# A nanobody against a Bacteroidota fructose-6-phosphate aldolase

The target was a fructose-6-phosphate aldolase from Bacteroidota, possibly a single domain of the protein.

Target sequence: MYILKIKGNGKIPDHFQIRDEGFTLIAYFKSGNHATALKKCNLTDYETEFVHLISKIPYNEIIPLNFKK

Starting nanobody (VHH, 122 residues): QVQLQESGGGLVQPGGSLRLSCAASGFTLSKYQNSWVRQAPGEGREWVSSITGDDGRSYYDDSVKGRFTIARDNVKNTLYLLMDSLKSDDTAVYYCTTFYFDEYSGDPYDVWGQGTQVTVSS

This is the structural model for those sequences.
Amino acid sequence: MYILKIKGNGKIPDHFQIRDEGFTLIAYFKSGNHATALKKCNLTDYETEFVHLISKIPYNEIIPLNFKK
Amino acid sequence: QVQLQESGGGLVQPGGSLRLSCAASGFTLSKYQNSWVRQAPGEGREWVSSITGDDGRSYYDDSVKGRFTIARDNVKNTLYLLMDSLKSDDTAVYYCTTFYFDEYSGDPYDVWGQGTQVTVSS
Repeated sequence: MYILKIKGNGKIPDHFQIRDEGFTLIAYFKSGNHATALKKCNLTDYETEFVHLISKIPYNEIIPLNFKK
Repeated sequence: QVQLQESGGGLVQPGGSLRLSCAASGFTLSKYQNSWVRQAPGEGREWVSSITGDDGRSYYDDSVKGRFTIARDNVKNTLYLLMDSLKSDDTAVYYCTTFYFDEYSGDPYDVWGQGTQVTVSS
């Protein structure tokens, strides 16, 4: 699973993408709206990890996620 | 209508080279994130490479670093994948995909091409 922090432009807001190993879009959310998006894709158990991570990752890089199940 | 169409696949010997093309219509590639994804027979899809919107920074899976190059021609509105030092493990259908954001609908979605076959065999 991957996370991407995307810097917006005049047409696209700043946002985050979460993608599976097959590059399927699992979640999209604007900066600051992560709780609603995590609920929609059943990732609310990982919200604390996401909040910590999204504050530190650089823009426009594909970052592997390694969540324990 | 927004579309992506791949071309340039084919049969090549190990160590050979290919250039894949992905022509976009109905939207401007450089505004969005563009990616190459591949799928080998009987396997799941695997991310290969991406290029960012606007600034054009490139990213690669470790399995292709140093061998593949993603490029975008904004005049031709076309994405490329330059593949060198091809191995049998690179045999797959290669898809281009773009994270598209329709300003009217509000929800983003991925646009996918139909794929182009790359076969690396001796």

The site combined strands and loops of the target. It offered nonpolar and aromatic side chains, including Ile12, Phe23, Leu25 and Tyr28, among polar ones such as Lys11, Arg19 and Asn60.

All structures and binding effects described here were computed, not measured. Numbering is sequential along each chain and follows no antibody scheme. Each mutant was made from, and compared with, the best nanobody so far, called the template.

## 1. Tyr59→Phe

The prediction was that Tyr59→Phe left binding about unchanged. This CDR2 residue lost its hydrogen bond to the backbone of target Asn60 but still rested against Asn60 and Glu61, suggesting that the hydroxyl contributed little. The starting design remained the template.

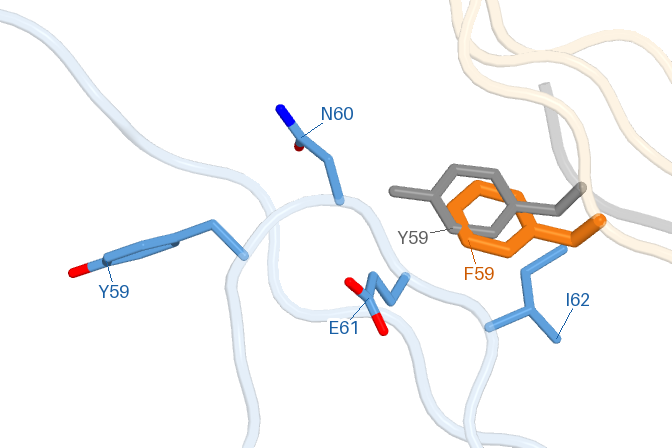
Tyr59→Phe beside target Asn60 and Glu61, with the old side chain gray, the new one orange and target residues blue. These views use one predicted model apiece and draw its polar contacts as dashes; a bond that most other predictions lack is treated as absent in the text.

## 2. Ser35→Arg

Given Ser35→Arg, diminished binding was expected. The small CDR1 serine had lain against target Phe23, where arginine may have been too bulky, although the mutant could not be placed reliably enough to tell.

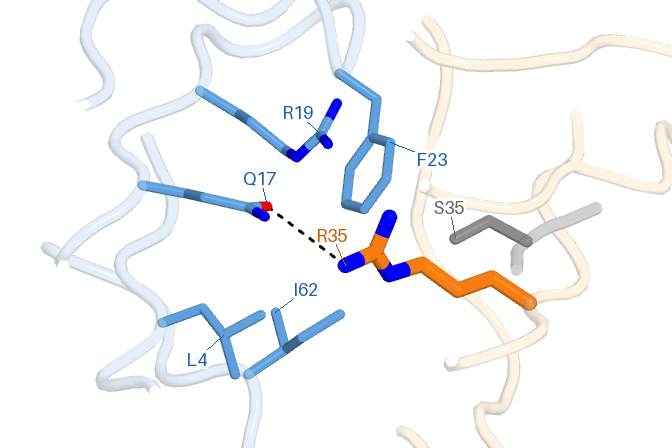
Ser35→Arg with target Gln17, Arg19 and Phe23.

## 3. Ser35→Ile + Glu103→Pro

When Ser35→Ile + Glu103→Pro was introduced, the predicted complex was far weaker, and its geometry was uncertain. In the template, Ser35 touched target Phe23, and Glu103 in CDR3 formed a salt bridge with target Lys11. Crowding, loss of charge or a stiffened loop could each have contributed.

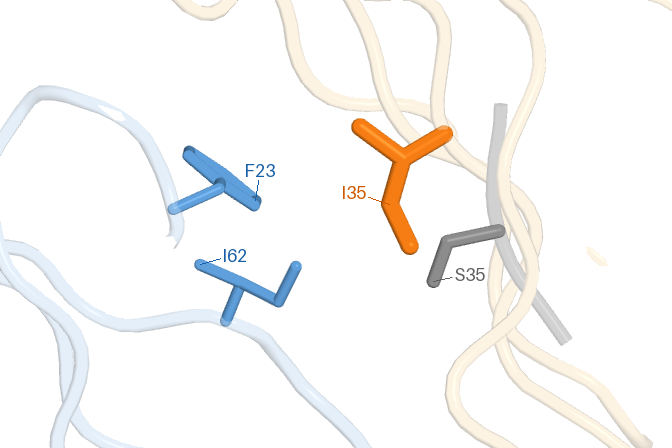
Ser35→Ile with target Phe23 and Ile62.

## 4. Lys31→Asp + Gln33→Tyr

The Lys31→Asp + Gln33→Tyr mutant gained predicted affinity and became the template. In CDR1, Gln33 had only grazed the target, whereas tyrosine packed against target Leu4, Ile6 and Asn60 and hydrogen-bonded to the Asn60 backbone. Asp31 preserved a backbone hydrogen bond to target Asn9 and added contact with target Lys11, a plausible neighbor for an acid.

Together the replacements outweighed the loss of the binder's Tyr59 hydrogen bond and Glu103 salt bridge, though this mutant did not separate their contributions.

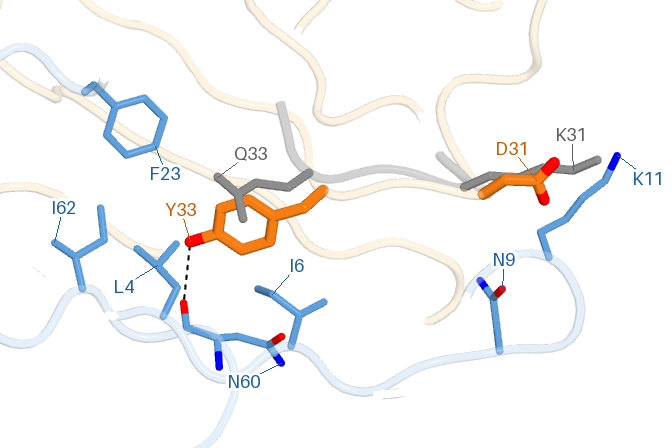
Lys31→Asp + Gln33→Tyr with target Leu4, Ile6, Asn9, Lys11 and Asn60.

## 5. Phe101→Val

Once Phe101→Val was in the sequence, computed affinity was about unchanged. The CDR3 ring had covered target Ile12, Pro13 and Tyr28, while valine reached only Ile12. A smaller nonpolar group apparently sufficed, but the template kept phenylalanine.

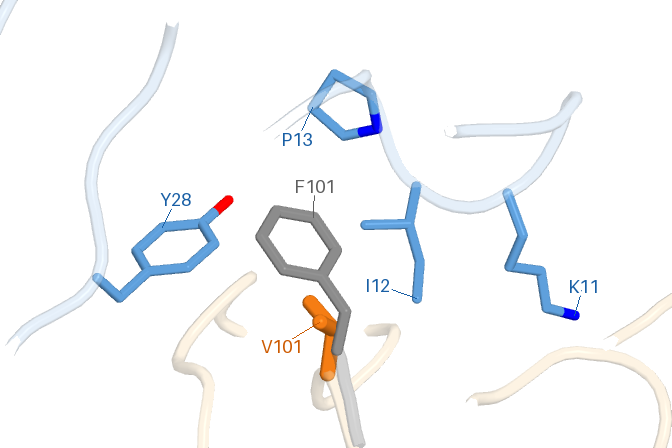
Phe101→Val with target Ile12, Pro13 and Tyr28.

## 6. Ser35→Lys + Tyr59→Arg

Ser35→Lys + Tyr59→Arg was predicted to weaken binding. Lys35 still touched target Phe23 but brought a positive charge near target Arg19, and binder Thr97 lost its contact with Phe23. Arg59 exchanged aromatic packing for a salt bridge with target Glu61, which seemingly could not offset the repulsion or the lost packing.

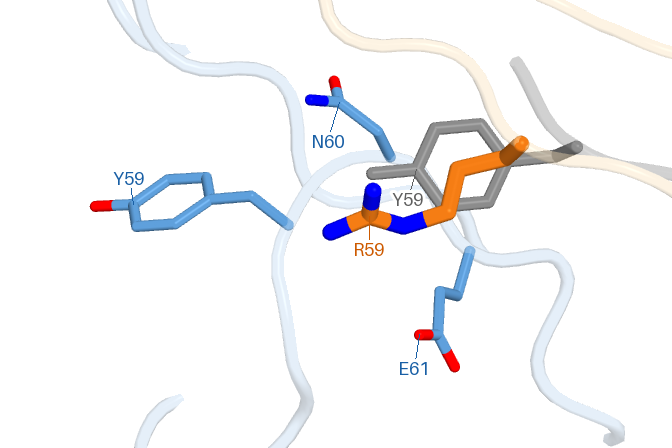
Tyr59→Arg with target Asn60 and Glu61.

## 7. Asp31→Ser + Asp110→Met

With Asp31→Ser + Asp110→Met, the expectation was greatly diminished binding, and no dependable arrangement of the complex emerged. Asp31 had adjoined target Lys11, and Asp110 in CDR3 had formed a salt bridge with target Arg19. Removing two acids from beside positive charges was a likely cause, with the share of each unknown.

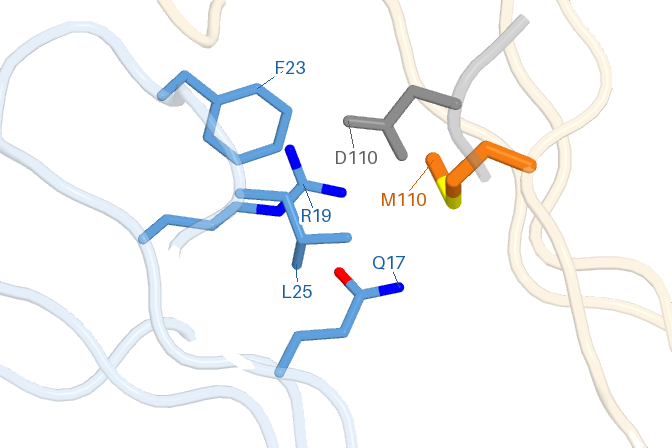
Asp110→Met with target Arg19, Phe23 and Leu25.

## 8. Tyr33→Ala

On introducing Tyr33→Ala, the modelled complex became weaker. Alanine made no lasting contact with the target, giving up the packing against Leu4, Ile6 and Asn60 along with the hydrogen bond. Binder Asp31 gained a salt bridge with target Lys11, but this did not make up for the tyrosine.

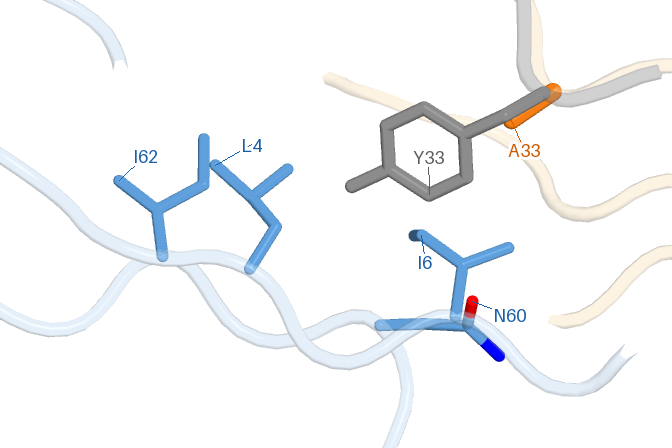
Tyr33→Ala with target Leu4, Ile6 and Asn60.

## 9. Asp110→Gln

The Asp110→Gln mutant lost predicted affinity. Glutamine hydrogen-bonded to the backbone of target Phe23 and Leu25 and lay against Thr24 and Leu25, but the salt bridge to target Arg19 was gone. The charge pair appeared to be worth more than these neutral contacts.

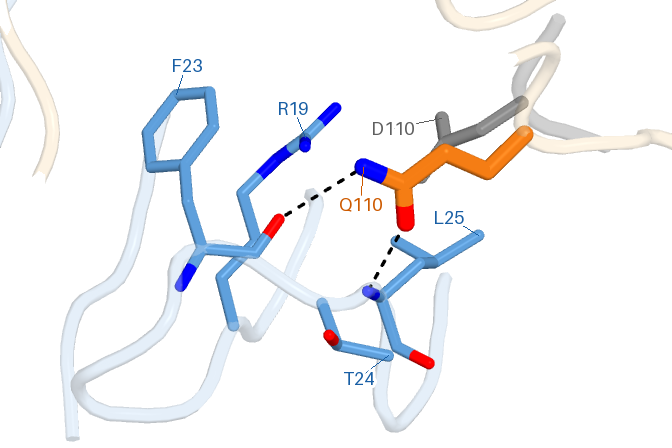
Asp110→Gln with target Arg19, Phe23, Thr24 and Leu25.

## 10. Asp31→Glu + Tyr33→Phe

With Asp31→Glu + Tyr33→Phe in place, computed affinity was lower. Glu31 kept the aspartate's contacts and added a salt bridge with target Lys11. Phe33 retained target Leu4 but exchanged Ile6 and Asn60 for Phe23 and Ile62, while binder Thr97 lost touch with Phe23. The tyrosine hydroxyl may have anchored the ring through its hydrogen bond, although a cost from Glu31 could not be excluded.

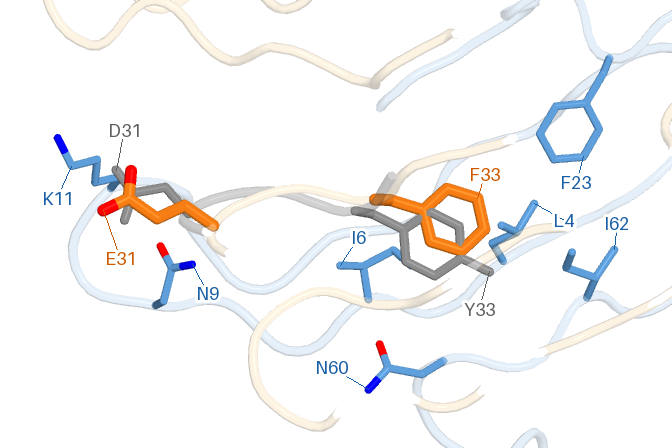
Asp31→Glu + Tyr33→Phe with target Leu4, Lys11, Phe23, Asn60 and Ile62.

## 11. Thr52→Ser

The prediction was that Thr52→Ser strengthened binding, and the mutant became the template. Both residues lay against target Asn60 from CDR2, so the contacts did not explain why removing a methyl group helped.

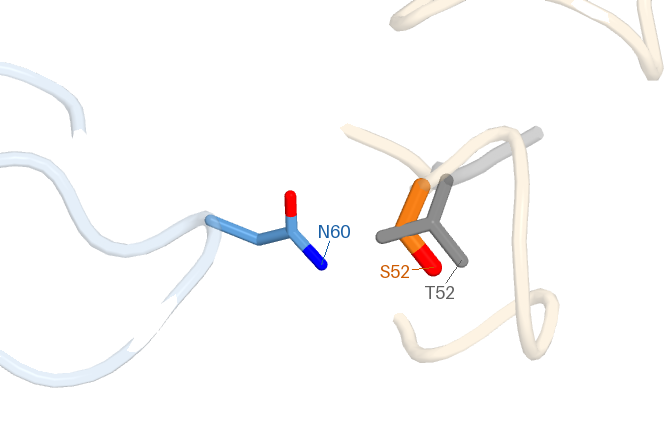
Thr52→Ser with target Asn60.

## 12. Tyr33→Gly + Phe99→Ala

Given Tyr33→Gly + Phe99→Ala, much poorer binding was expected, and the nanobody could not be positioned with confidence. Tyr33 had covered target Leu4, Ile6 and Asn60, while Phe99 in CDR3 had covered target His15, Gln17, Leu25 and Tyr28. Removing both rings presumably stripped away much of the packing against the strands.

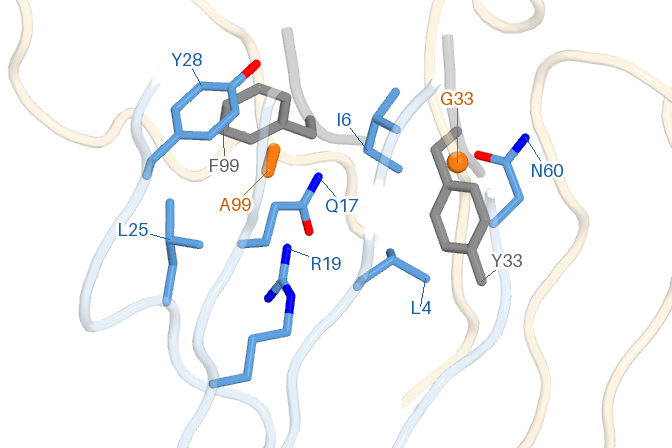
Tyr33→Gly + Phe99→Ala with target Leu4, Ile6, Gln17, Leu25 and Tyr28.

## 13. Gly53→Ser

When Gly53→Ser was introduced, the modelled complex was about as tight as before. The CDR2 glycine had no persistent partner, and serine merely brushed target Lys7 and Asn9, probably too lightly to matter. The template kept glycine.

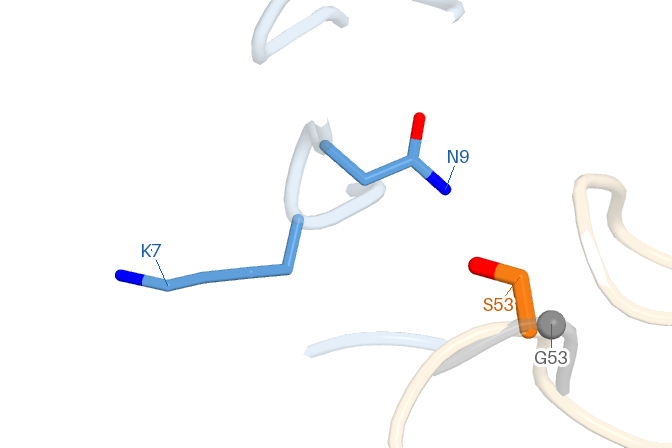
Gly53→Ser with target Lys7 and Asn9.

## 14. Tyr59→Phe

Made on the current template, the Tyr59→Phe mutant roughly kept its predicted affinity. Binder Tyr59 no longer had a hydrogen bond to lose, and either ring packed against target Asn60 and Glu61. Tyrosine was retained.

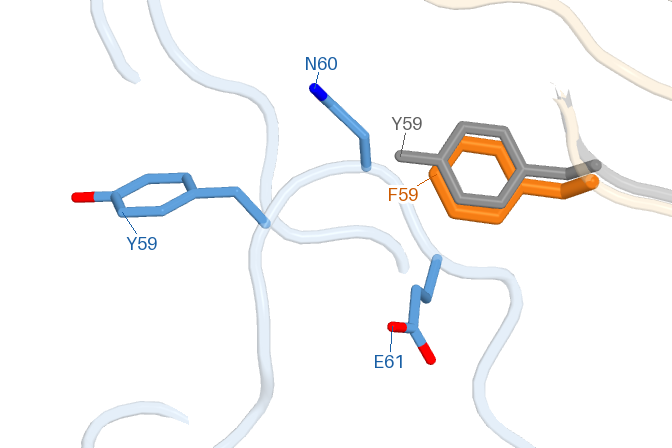
Binder Tyr59→Phe with the target's own Tyr59, Asn60 and Glu61.

## 15. Tyr33→Pro

Once Tyr33→Pro was present, computed affinity was far lower. Proline touched only target Ile6, abandoning Leu4 and Asn60. The penalty exceeded that for alanine on an earlier template, perhaps because proline also constrained the CDR1 backbone.

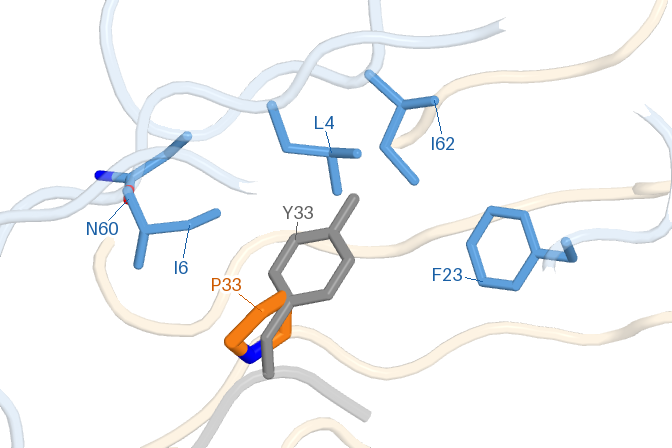
Tyr33→Pro with target Leu4, Ile6 and Asn60.

## 16. Pro108→Trp

Pro108→Trp was predicted to strengthen binding and was carried into the template. The CDR3 proline had met only target Tyr28, whereas the broad indole also spanned Ile12, Pro13 and His15, probably burying more nonpolar surface.

Changes elsewhere may have helped. Binder Asp31 traded packing against target Lys11 for a salt bridge, and binder Asp54 gained contact with target Lys7 and a hydrogen bond to Asn60.

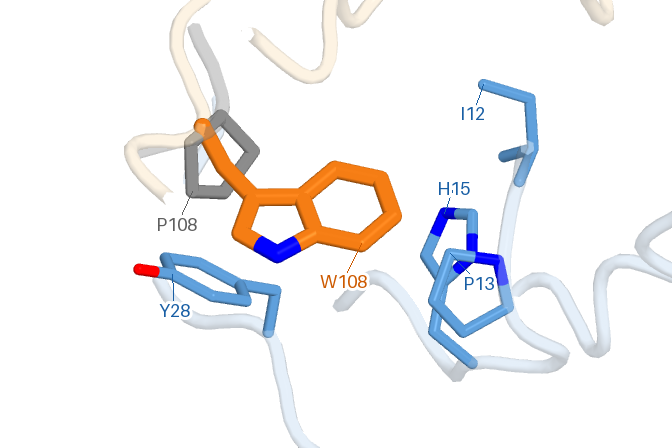
Pro108→Trp with target Ile12, Pro13, His15 and Tyr28.

## 17. Tyr33→Val + Asp54→Ser

For Tyr33→Val + Asp54→Ser, sharply diminished binding was expected. Valine reached only target Ile6, and Ser54 kept the hydrogen bond to target Asn60 but lost Lys7. Binder Trp112 also parted from target Phe23.

New hydrogen bonds from binder Tyr59 to target Asn60 and Glu61, and contact between binder Trp47 and target Tyr2, did not compensate. The result fitted the other losses of Tyr33, though Ser54 may have shared responsibility.

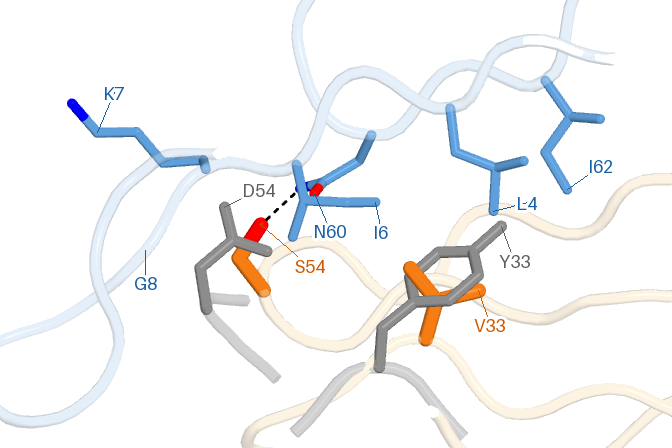
Tyr33→Val + Asp54→Ser with target Leu4, Ile6, Lys7 and Asn60.

## 18. Phe99→Pro

When Phe99→Pro was introduced, the predicted complex was far weaker. Proline kept target Gln17 but lost His15, Leu25 and Tyr28. Binder Phe101 and Trp108 both left target Pro13, suggesting a distorted CDR3, and binder Asp54 lost its hydrogen bond. New hydrogen bonds from binder Asp107 to target Tyr28, and from binder Asp110 to the target Leu25 backbone, were not enough.

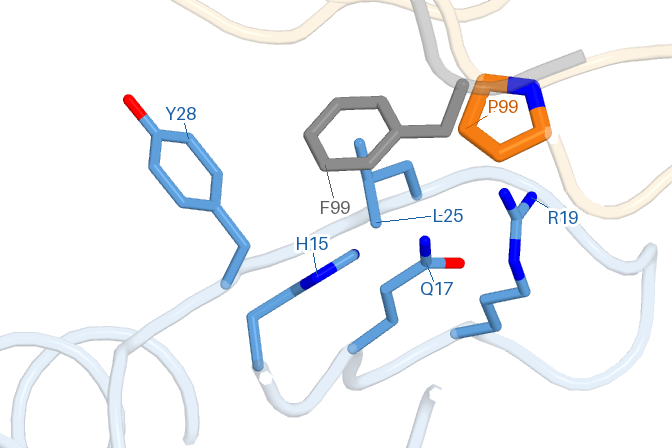
Phe99→Pro with target His15, Gln17, Leu25 and Tyr28.

## 19. Ser52→Tyr + Phe101→Asp

The Ser52→Tyr + Phe101→Asp mutant lost much of its predicted affinity. Tyr52 added packing against target Ile6 and Ile12 and a hydrogen bond to the Lys7 backbone, but Asp101 scarcely reached target Lys11 and Ile12. Binder Asp31 reverted from salt bridge to packing, and framework Arg45 lost its hydrogen bonds to target Gly22 and Thr24. A charge facing a nonpolar patch, a bulky ring displacing the binder, or both could account for the loss.

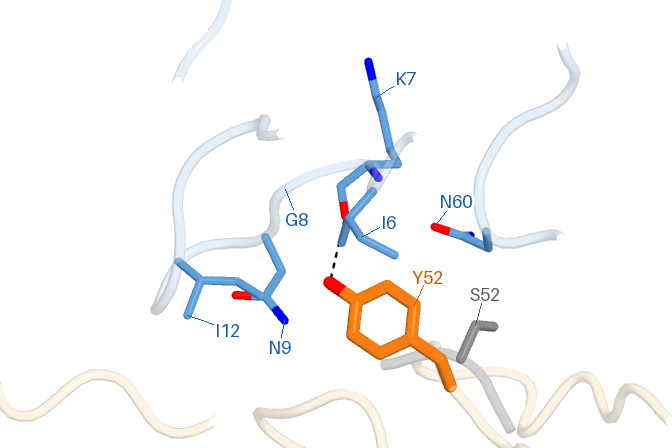
Ser52→Tyr with target Ile6, Lys7, Ile12 and Asn60.

## What the target wants from a binder

The best design was mutant 16, which carried Lys31→Asp + Gln33→Tyr + Thr52→Ser + Pro108→Trp. Its interface was modelled with confidence, and its predicted binding was far better than that of the starting nanobody.

Final sequence: QVQLQESGGGLVQPGGSLRLSCAASGFTLSDYYNSWVRQAPGEGREWVSSISGDDGRSYYDDSVKGRFTIARDNVKNTLYLLMDSLKSDDTAVYYCTTFYFDEYSGDWYDVWGQGTQVTVSS

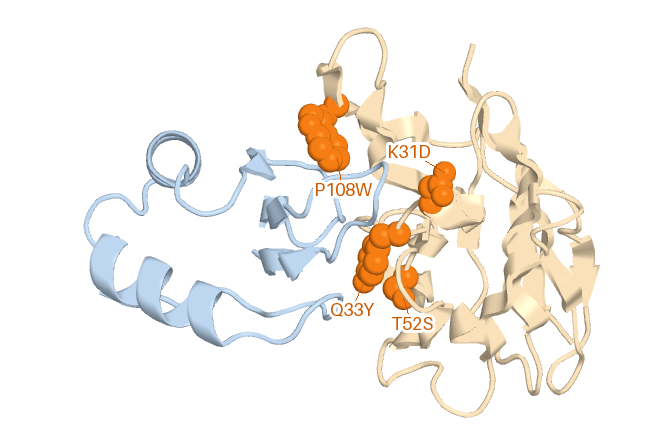
The final complex, with the target pale blue, the binder pale orange and side chains that differ from the start as orange spheres.

The predictions favored an interface carried by aromatic side chains: Tyr33 against target Leu4 and Ile6 with a hydrogen bond to Asn60, Phe99 over target His15, Gln17, Leu25 and Tyr28, and Trp108 extending across target Ile12 and Pro13. They also favored an acid at binder position 110 opposite target Arg19 and, less certainly, one at 31 near target Lys11. Serine fared best among the residues tried at binder positions 52 and 35, the latter meeting target Phe23 alongside framework Val37, Trp47 and Trp112.

The binder tolerated Ser53, Phe59 and Val101. The predictions argued against replacing Tyr33, putting proline at 99, neutralizing 110 or placing a long positive side chain at 35. Additional hydrogen bonds or salt bridges did not rescue mutants that had lost the central aromatic packing.